A helical minibinder against ribosome-binding factor A

One leucine stood out on the target, set in a loop and ringed by binder side chains from the start. It belonged to ribosome-binding factor A from an Alphaproteobacteria bacterium, a protein that helps the small ribosomal subunit mature.

The target sequence was: MTRSRGGPPSQRQLRVGEAVRHALVAVLARGEVRDPGLEALGHGTLVTVSEVRMSPDLKHATCFVTPLGGGDATELVRALKRVAPWLRAEVARAVTLKFAPDLHFQPDTSFDDAARLDQLITQVTDGAS

The starting binder, 92 residues long, was: PSDEELDEELEAAFREIAGEFIDDQIADSLRQFLAAGRDVLILDEIVEAQWERFYRERAPIFRIFRRSISEEGLARLFRREFLRRFNRRLQQ

Structure prediction before any mutation:
Amino acid sequence: MTRSRGGPPSQRQLRVGEAVRHALVAVLARGEVRDPGLEALGHGTLVTVSEVRMSPDLKHATCFVTPLGGGDATELVRALKRVAPWLRAEVARAVTLKFAPDLHFQPDTSFDDAARLDQLITQVTDGAS
Amino acid sequence: PSDEELDEELEAAFREIAGEFIDDQIADSLRQFLAAGRDVLILDEIVEAQWERFYRERAPIFRIFRRSISEEGLARLFRREFLRRFNRRLQQ
């Protein structure tokens, strides 16, 4: 049985992404973020993080977020962008990373998943030319 | 084989099959979430348990998907689809 070295960008990106996702969910669940936009969402609105995609160099994390139970996803993303440096520090502490990735937030809507896939496919095609 | 067009079609097919499974489980998953006091960390556990069940119960179909998409990649697609459908149900 031959074990090859794991493909570092794909497997490593997926593992780090899941660790960041879990940490981000836990940080947000603590309710310690102070932002007027998050407070205005009210209604007991909770934030879910459905996916975190890491860049190949692991310096950037694209976080797909949704306000659970409804709410303005655009306002949620805008609010999270304002507090991203604080979230980055909390995530780094939670996962014991030496270099915390920059956090980039996008709404997770069903209609945008196909568009993101097309962007990735275009990226691979450009690399082949 | 890593064909870009095939990968796109495989991901769409996977989401559809996963969606059928998820729809059968969503009412119970919502009940568990509410009983847990709307705890998002418990929701993560519910999603993981449903992924493990789906993977086990639908094992034959993964031979096709695993040619192009890692197990971890499929788990991420499943979680996204689960949360999308779960959130829609929660809003109703």
């Amino acid at each position: 049985m031959t074990r090859s070295r794991g493909g570092p960008p794909s497997q490593r990106q997926l593992r780090v992404g899941e660790a960041v996702r879990h940490a981000l969910v836990a940080v947000l669940a603590r309710g310690e973020v102070r932002d007027p936009g998050l407070e205005a969402l009210g209604h007991g609105t909770l934030v879910t993080v459905s996916e975190v995609r890491m860049s190949p160099d692991l310096k950037h994390a694209t976080c797909f977020v949704t306000p659970l139970g409804g709410g303005d996803a655009t306002e949620l993303v805008r609010a999270l962008k304002r507090v991203a440096p604080w979230l980055r520090a909390e995530v780094a502490r939670a996962v014991t990373l030496k270099f915390a990735p920059d956090l980039h937030f996008q709404p997770d809507t069903s209609f945008d998943d196909a568009a993101r896939l097309d962007q990735l496919i275009t990226q691979v095609t450009d690399g082949a030319s | 084989p890593s064909d870009e067009e095939l990968d796109e079609e495989l991901e769409a097919a996977f989401r559809e099959i996963a969606g059928e499974f998820i729809d059968d489980q969503i009412a119970d998953s919502l009940r568990q979430f509410l009983a847990a006091g709307r705890d998002v960390l418990i929701l993560d556990e519910i999603v993981e348990a449903q992924w493990e069940r789906f993977y086990r119960e639908r094992a034959p179909i993964f031979r096709i998907f695993r040619r192009s998409i890692s197990e971890e990649g499929l788990a991420r697609l499943f979680r996204r689809e689960f949360l999308r459908r779960f959130n829609r149900r929660l809003q109703q």

Every structure here, and every gain, loss or tie, was estimated by computation rather than measured. Mutations were always in the binder, and each variant was built on and compared with the working design, the best so far.

We began with F33Y, D44T and R84A. Binder Phe33 had rested on that leucine, target Leu68, while Asp44 paired with target Arg21 and Arg84 touched target Ser110. The variant came out far behind in the prediction. No reliable complex emerged, so blame could not be assigned, though threonine lacked the charge for a salt bridge.

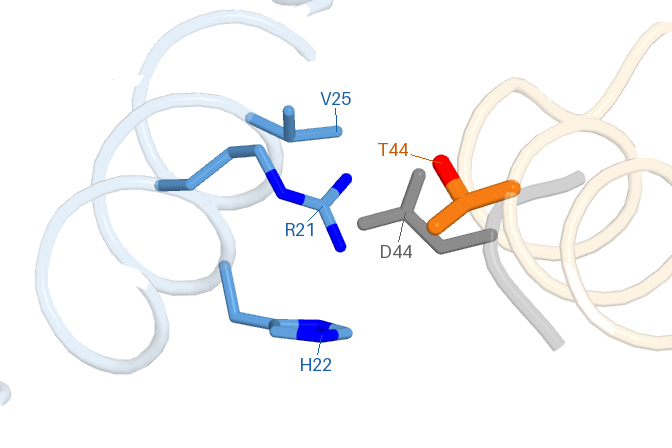
D44T near target Arg21, His22 and Val25, with the old side chain gray, the new one orange and target residues blue. Here and below, any dashes link polar atoms that lie close in one sampled model; the text follows the consensus of the predictions, so the two can differ.

Variant 2 combined E8R, E11F, R38M and V40I. Binder Glu8 had touched target Ile121 near the like-charged Asp118, and Glu11 had no lasting partner. Arg38 had grazed target Leu46, which Val40 lay against. Predicted affinity increased, making this the working design. Binder Ile40 spread across target Val25, Leu28, Ala29 and Leu46, Met38 joined it on Leu46, and Phe11 found target Phe111. Arg8 held no contact, but added hydrophobic burial and relief of repulsion plausibly helped.

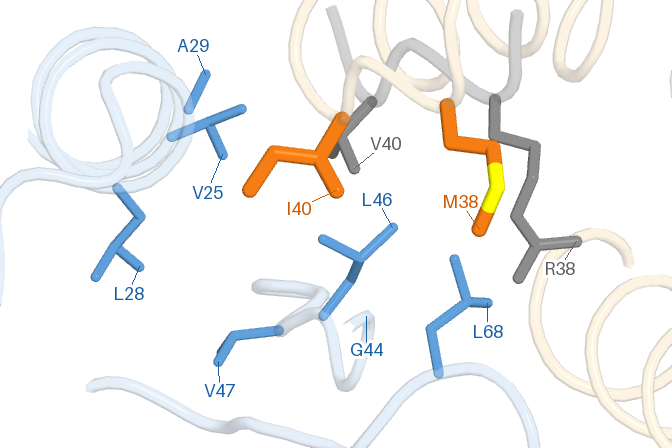
V40I and R38M beside target Val25, Leu28, Ala29 and Leu46.

S68Y, E72L and L77E changed binder positions that then had no stable contact. This variant ranked lower. Binder Leu72 reached target Leu14 and Arg15, Tyr68 and Glu77 found nothing, and the pose shifted, bringing binder Arg76 near target Arg53. That repulsion may have contributed.

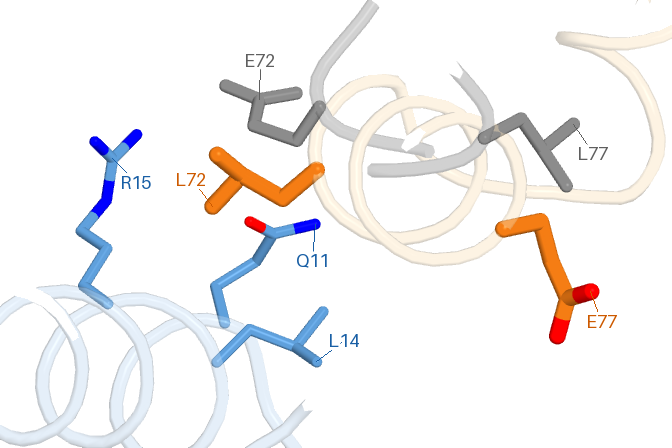
E72L and L77E, with target Gln11, Leu14 and Arg15.

D7V, G73I and L77E likewise replaced residues without regular partners. The variant scored above the working design and succeeded it. Binder Val7 settled on target Ile121, Val124 and Thr125, and Ile73 on Val124. This time Glu77 formed a salt bridge with target Arg116 and touched Leu120, which binder Phe11 also reached. The target's C-terminal helix offered a nonpolar face beside a positive charge, and these side chains appeared to suit both.

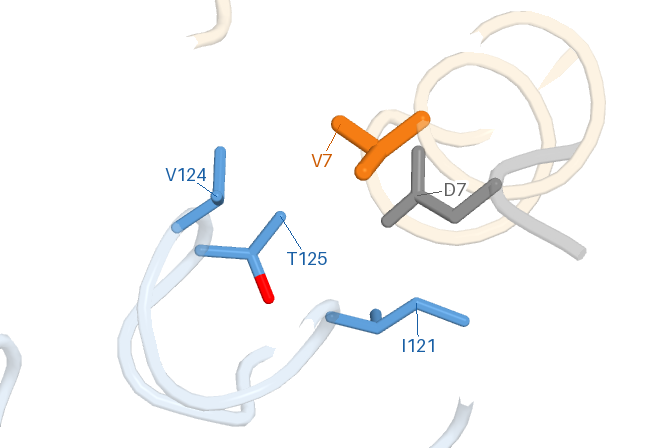
D7V beside target Ile121, Val124 and Thr125.

Then came E4W, F11D and R84I. Binder Glu4 had touched target Ile121, Phe11 had covered target Leu117, Leu120 and Val124, and Arg84 was by now unengaged. The result was expected to be a much weaker binder. None of the new residues held a contact. Trading an aromatic ring for a short acid on that greasy face was a likely cost.

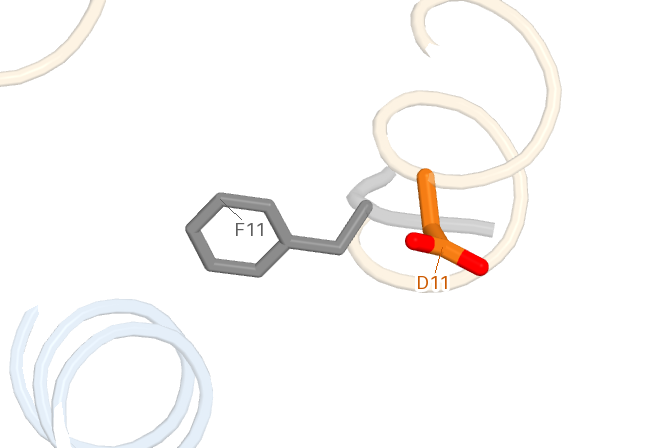
F11D, with the old binder laid onto the new pose and no target residue near enough to draw.

In variant 6, the mutations were R8L, R76E and L90Q. Binder Arg8 had lain along target Leu117 and Ile121, Arg76 had paired with target Glu51, and Leu90 had touched target Leu68. It ranked far lower, without a trustworthy pose. Placing an acid opposite Glu51 was one plausible cause, and making a partner of Leu68 polar was another.

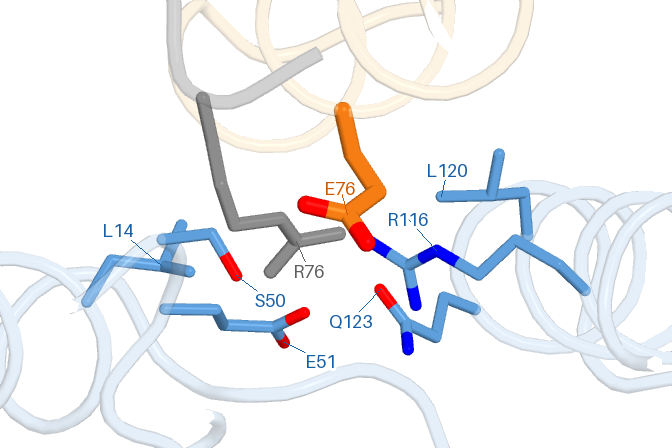
R76E laid onto the earlier design's pose, near target Ser50, Glu51 and Arg116.

F11V, S68H, E77L and R84H followed. Binder Phe11 and Glu77 had engaged the target's C-terminal helix, Ser68 had brushed its Val124, and Arg84 had been free. Predicted affinity decreased. Val11 and Leu77 lost hold of the helix, His68 still only skimmed it, and His84 added nothing. Valine was probably too short, and leucine could not pair with target Arg116.

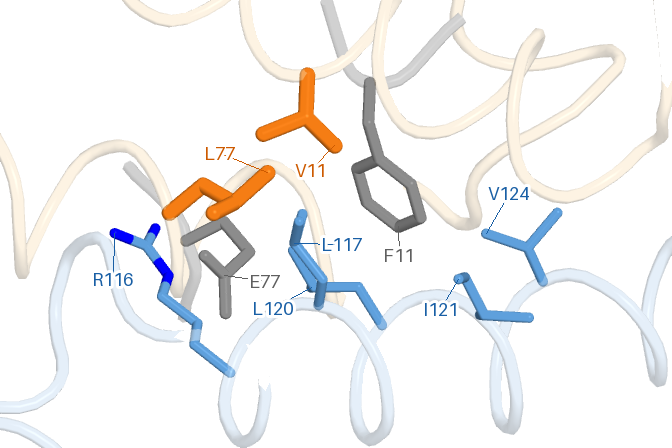
F11V and E77L opposite target Arg116, Leu117, Leu120 and Val124.

Variant 8 carried R76L, E77R and L83I. Binder Arg76 and Glu77 had bridged to target Glu51 and Arg116, and Leu83 had sat on target Thr48 and Ser50. It scored far below the working design. Leu76 still touched Glu51 but offered no charge, Arg77 faced another arginine, and Ile83 moved to target Ser50 and Thr66. The broken charge pairs seemed the likeliest explanation.

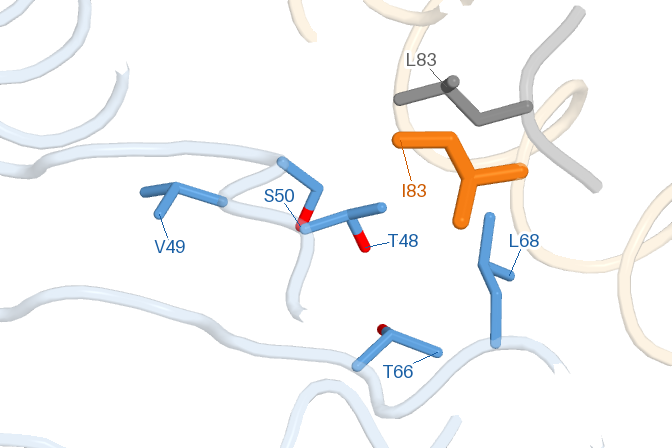
L83I near target Thr48, Ser50 and Thr66.

We next saw I40T, E77L and N87Q. Binder Ile40 had filled the patch around target Val25 and Leu46, Glu77 had paired with target Arg116, and Asn87 had hydrogen-bonded to the backbone of target Gly69. The prediction put this variant behind. Thr40 kept only Leu46, Leu77 went unpartnered, and Gln87 bonded to the backbone of target Pro67 instead. Small, polar threonine presumably covered the patch poorly, adding to the lost salt bridge.

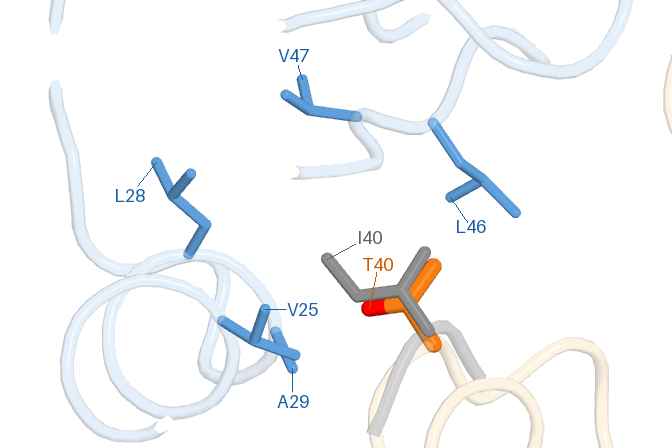
I40T beside target Val25, Leu28, Ala29, Leu46 and Val47.

E4D, E77F and L83W altered the binder's contacts with target Ile121, with Arg116 and Leu120, and with Thr48 and Ser50, respectively. Predicted affinity fell sharply. Asp4 lost contact, Phe77 lay on target Leu117, and Trp83 touched target Thr48 and Leu68. The rings apparently could not repay the missing charge pair, and they may have displaced other packing, since binder Phe11 left target Val124.

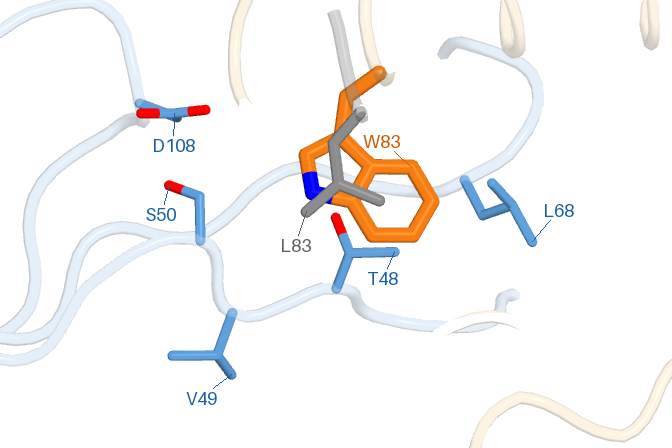
L83W near target Thr48, Ser50 and Leu68.

Variant 11 brought F11M, E72I and R79S. Binder Phe11 had covered the target's C-terminal helix, Glu72 had touched target Leu14, and Arg79 had held target Glu18 and the backbone of Ser50. It came out well behind in the prediction. Ile72 touched target Leu14 and Arg15, but Met11 and Ser79 made no lasting contacts and the pose moved. Losing both anchors may have let the binder slide.

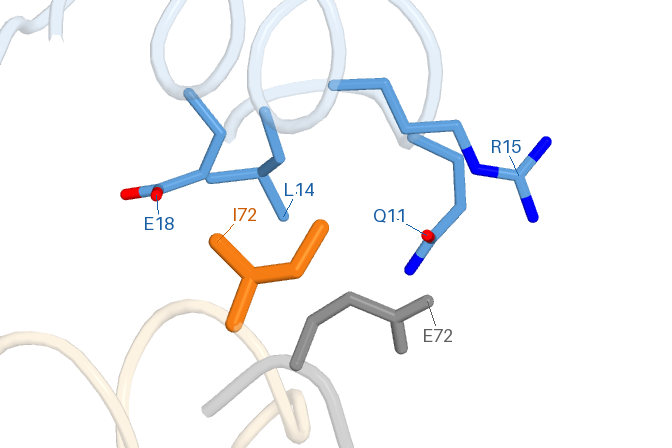
E72I with target Gln11, Leu14, Arg15 and Glu18.

F62M, S70R and E72L came next. Binder Phe62 had no settled contact, Ser70 had grazed target Gln11 and Leu14, and Glu72 had touched Leu14. This variant was expected to be a stronger binder and became the working design. Arg70 hydrogen-bonded to the backbone of target Pro9 and lay against Leu14, Leu72 covered target Leu14 and Arg15, and Met62 stayed unengaged. Fuller enclosure of Leu14 probably helped, although E72L had also appeared in a losing combination.

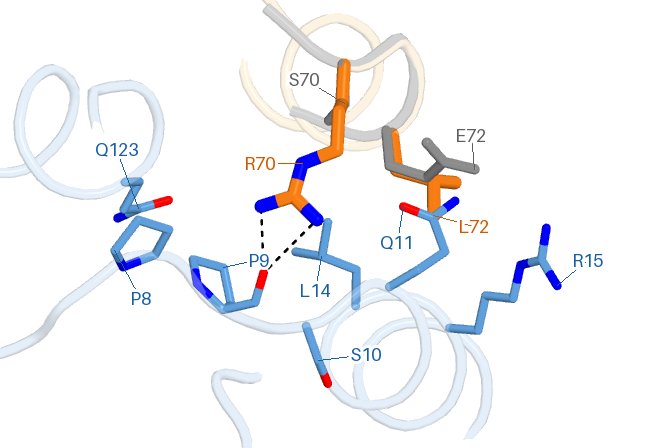
S70R and E72L near target Pro9, Gln11, Leu14 and Arg15.

Variant 13 combined D44S, R70V, L72M and R76N. Binder Asp44 and Arg76 had paired with target Arg21 and Glu51, while Arg70 and Leu72 shared target Leu14. It ranked much lower. In a shifted pose, Met72 kept leucine's contacts, Val70 moved to target Val124, and neutral Ser44 and Asn76 gave up the salt bridges. Binder Glu48 took over Arg21, apparently without making up for the polar losses.

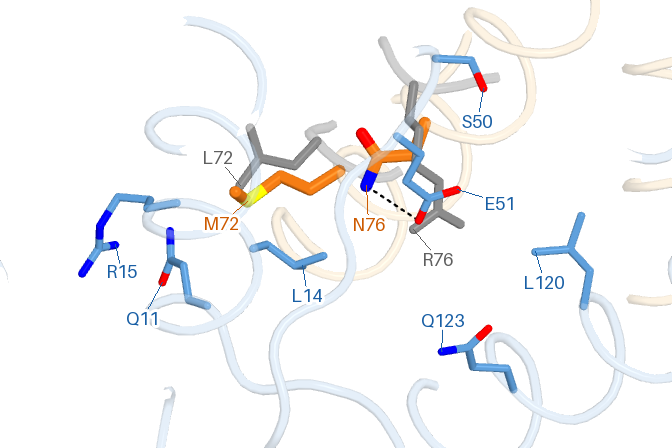
R76N and L72M with target Leu14, Arg15, Glu51 and Gln123.

With F11A, R70S and E77L, the binder changed its partners for target Leu117, Leu120 and Val124, for Pro9 and Leu14, and for Arg116. The variant scored far below the working design. Ala11 scarcely reached target Leu120, Ser70 only brushed target Gln11, and Leu77 found nothing. Lost reach and lost charge probably compounded each other.

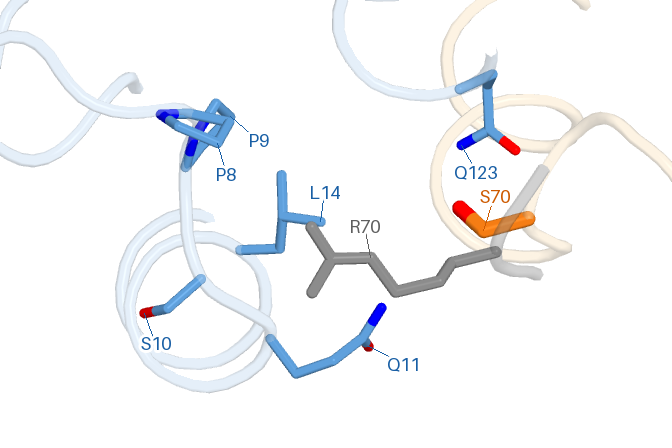
R70S near target Pro9, Gln11 and Leu14.

Variant 15 introduced I69Y, R70Y and R80H. Binder Ile69 had skimmed target Val124, Arg70 had held target Pro9 and Leu14, and Arg80 had bridged to target Glu51 and Asp108. Predicted affinity decreased greatly. Tyr69 took over Pro9 and Leu14, Tyr70 turned to target Val124 and Ala128, and His80 hydrogen-bonded to target Glu51, Asp108 and Arg116. These plentiful contacts did not readily explain the drop, though mostly neutral histidine may have served the acids poorly.

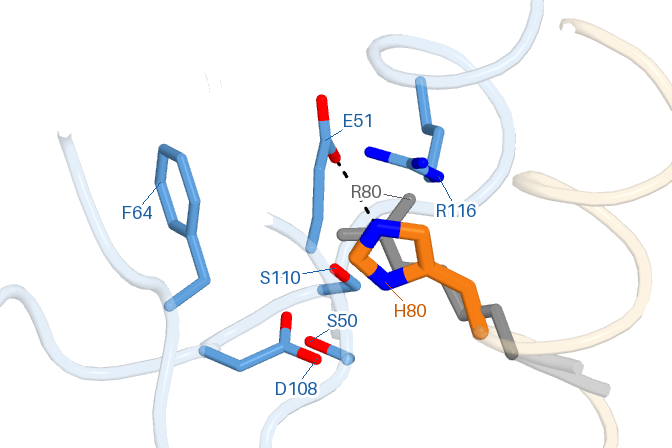
R80H among target Ser50, Glu51, Asp108 and Arg116.

V7F, L41I, I73V and L90N changed binder residues resting on target Ile121 and Val124, on Ala26, on Leu14, and on Leu68 and Gly69, respectively. The variant ranked far lower and yielded no dependable complex. These nonpolar sites may have been sensitive to shape and polarity, but no single cause could be identified.

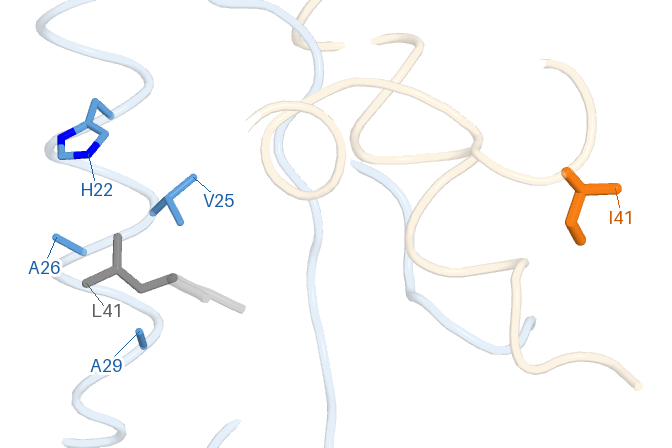
L41I laid onto the earlier design's pose, near target His22, Val25, Ala26 and Ala29.

The best design overall was variant 12, which came out far ahead of the start in the prediction and had a confidently modelled interface. It carried D7V, E8R, E11F, R38M, V40I, F62M, S70R, E72L, G73I and L77E.

Its sequence was: PSDEELVRELFAAFREIAGEFIDDQIADSLRQFLAAGMDILILDEIVEAQWERFYRERAPIMRIFRRSIRELILAREFRREFLRRFNRRLQQ

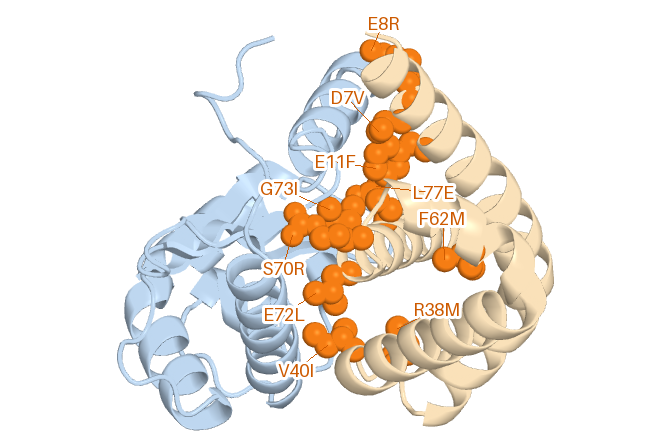
The whole final complex, with the target pale blue, the binder pale orange and side chains that differ from the start as orange spheres.

Because mutations always came in groups, the lessons remained inferences. The predictions favored nonpolar cover in several places: binder Val7 and Phe11 on the target's C-terminal helix, Met38 and Ile40 around target Leu46, Leu72 and Ile73 on target Leu14, and Phe33, Leu43, Phe86 and Leu90 around target Leu68.

They also favored matched charges, with binder acids at 44 and 77 facing target Arg21 and Arg116, and binder arginines at 8, 76, 79 and 80 facing target Asp118, Glu51, Glu18 and Asp108. Binder Arg70 and Asn87 supplied hydrogen bonds to the target's loop backbones. The changes to avoid, by these predictions, were replacing the binder's Phe11 with something smaller or nonaromatic, putting polar residues on the hydrophobic patches, and neutralizing or reversing a paired charge, even in exchange for new packing.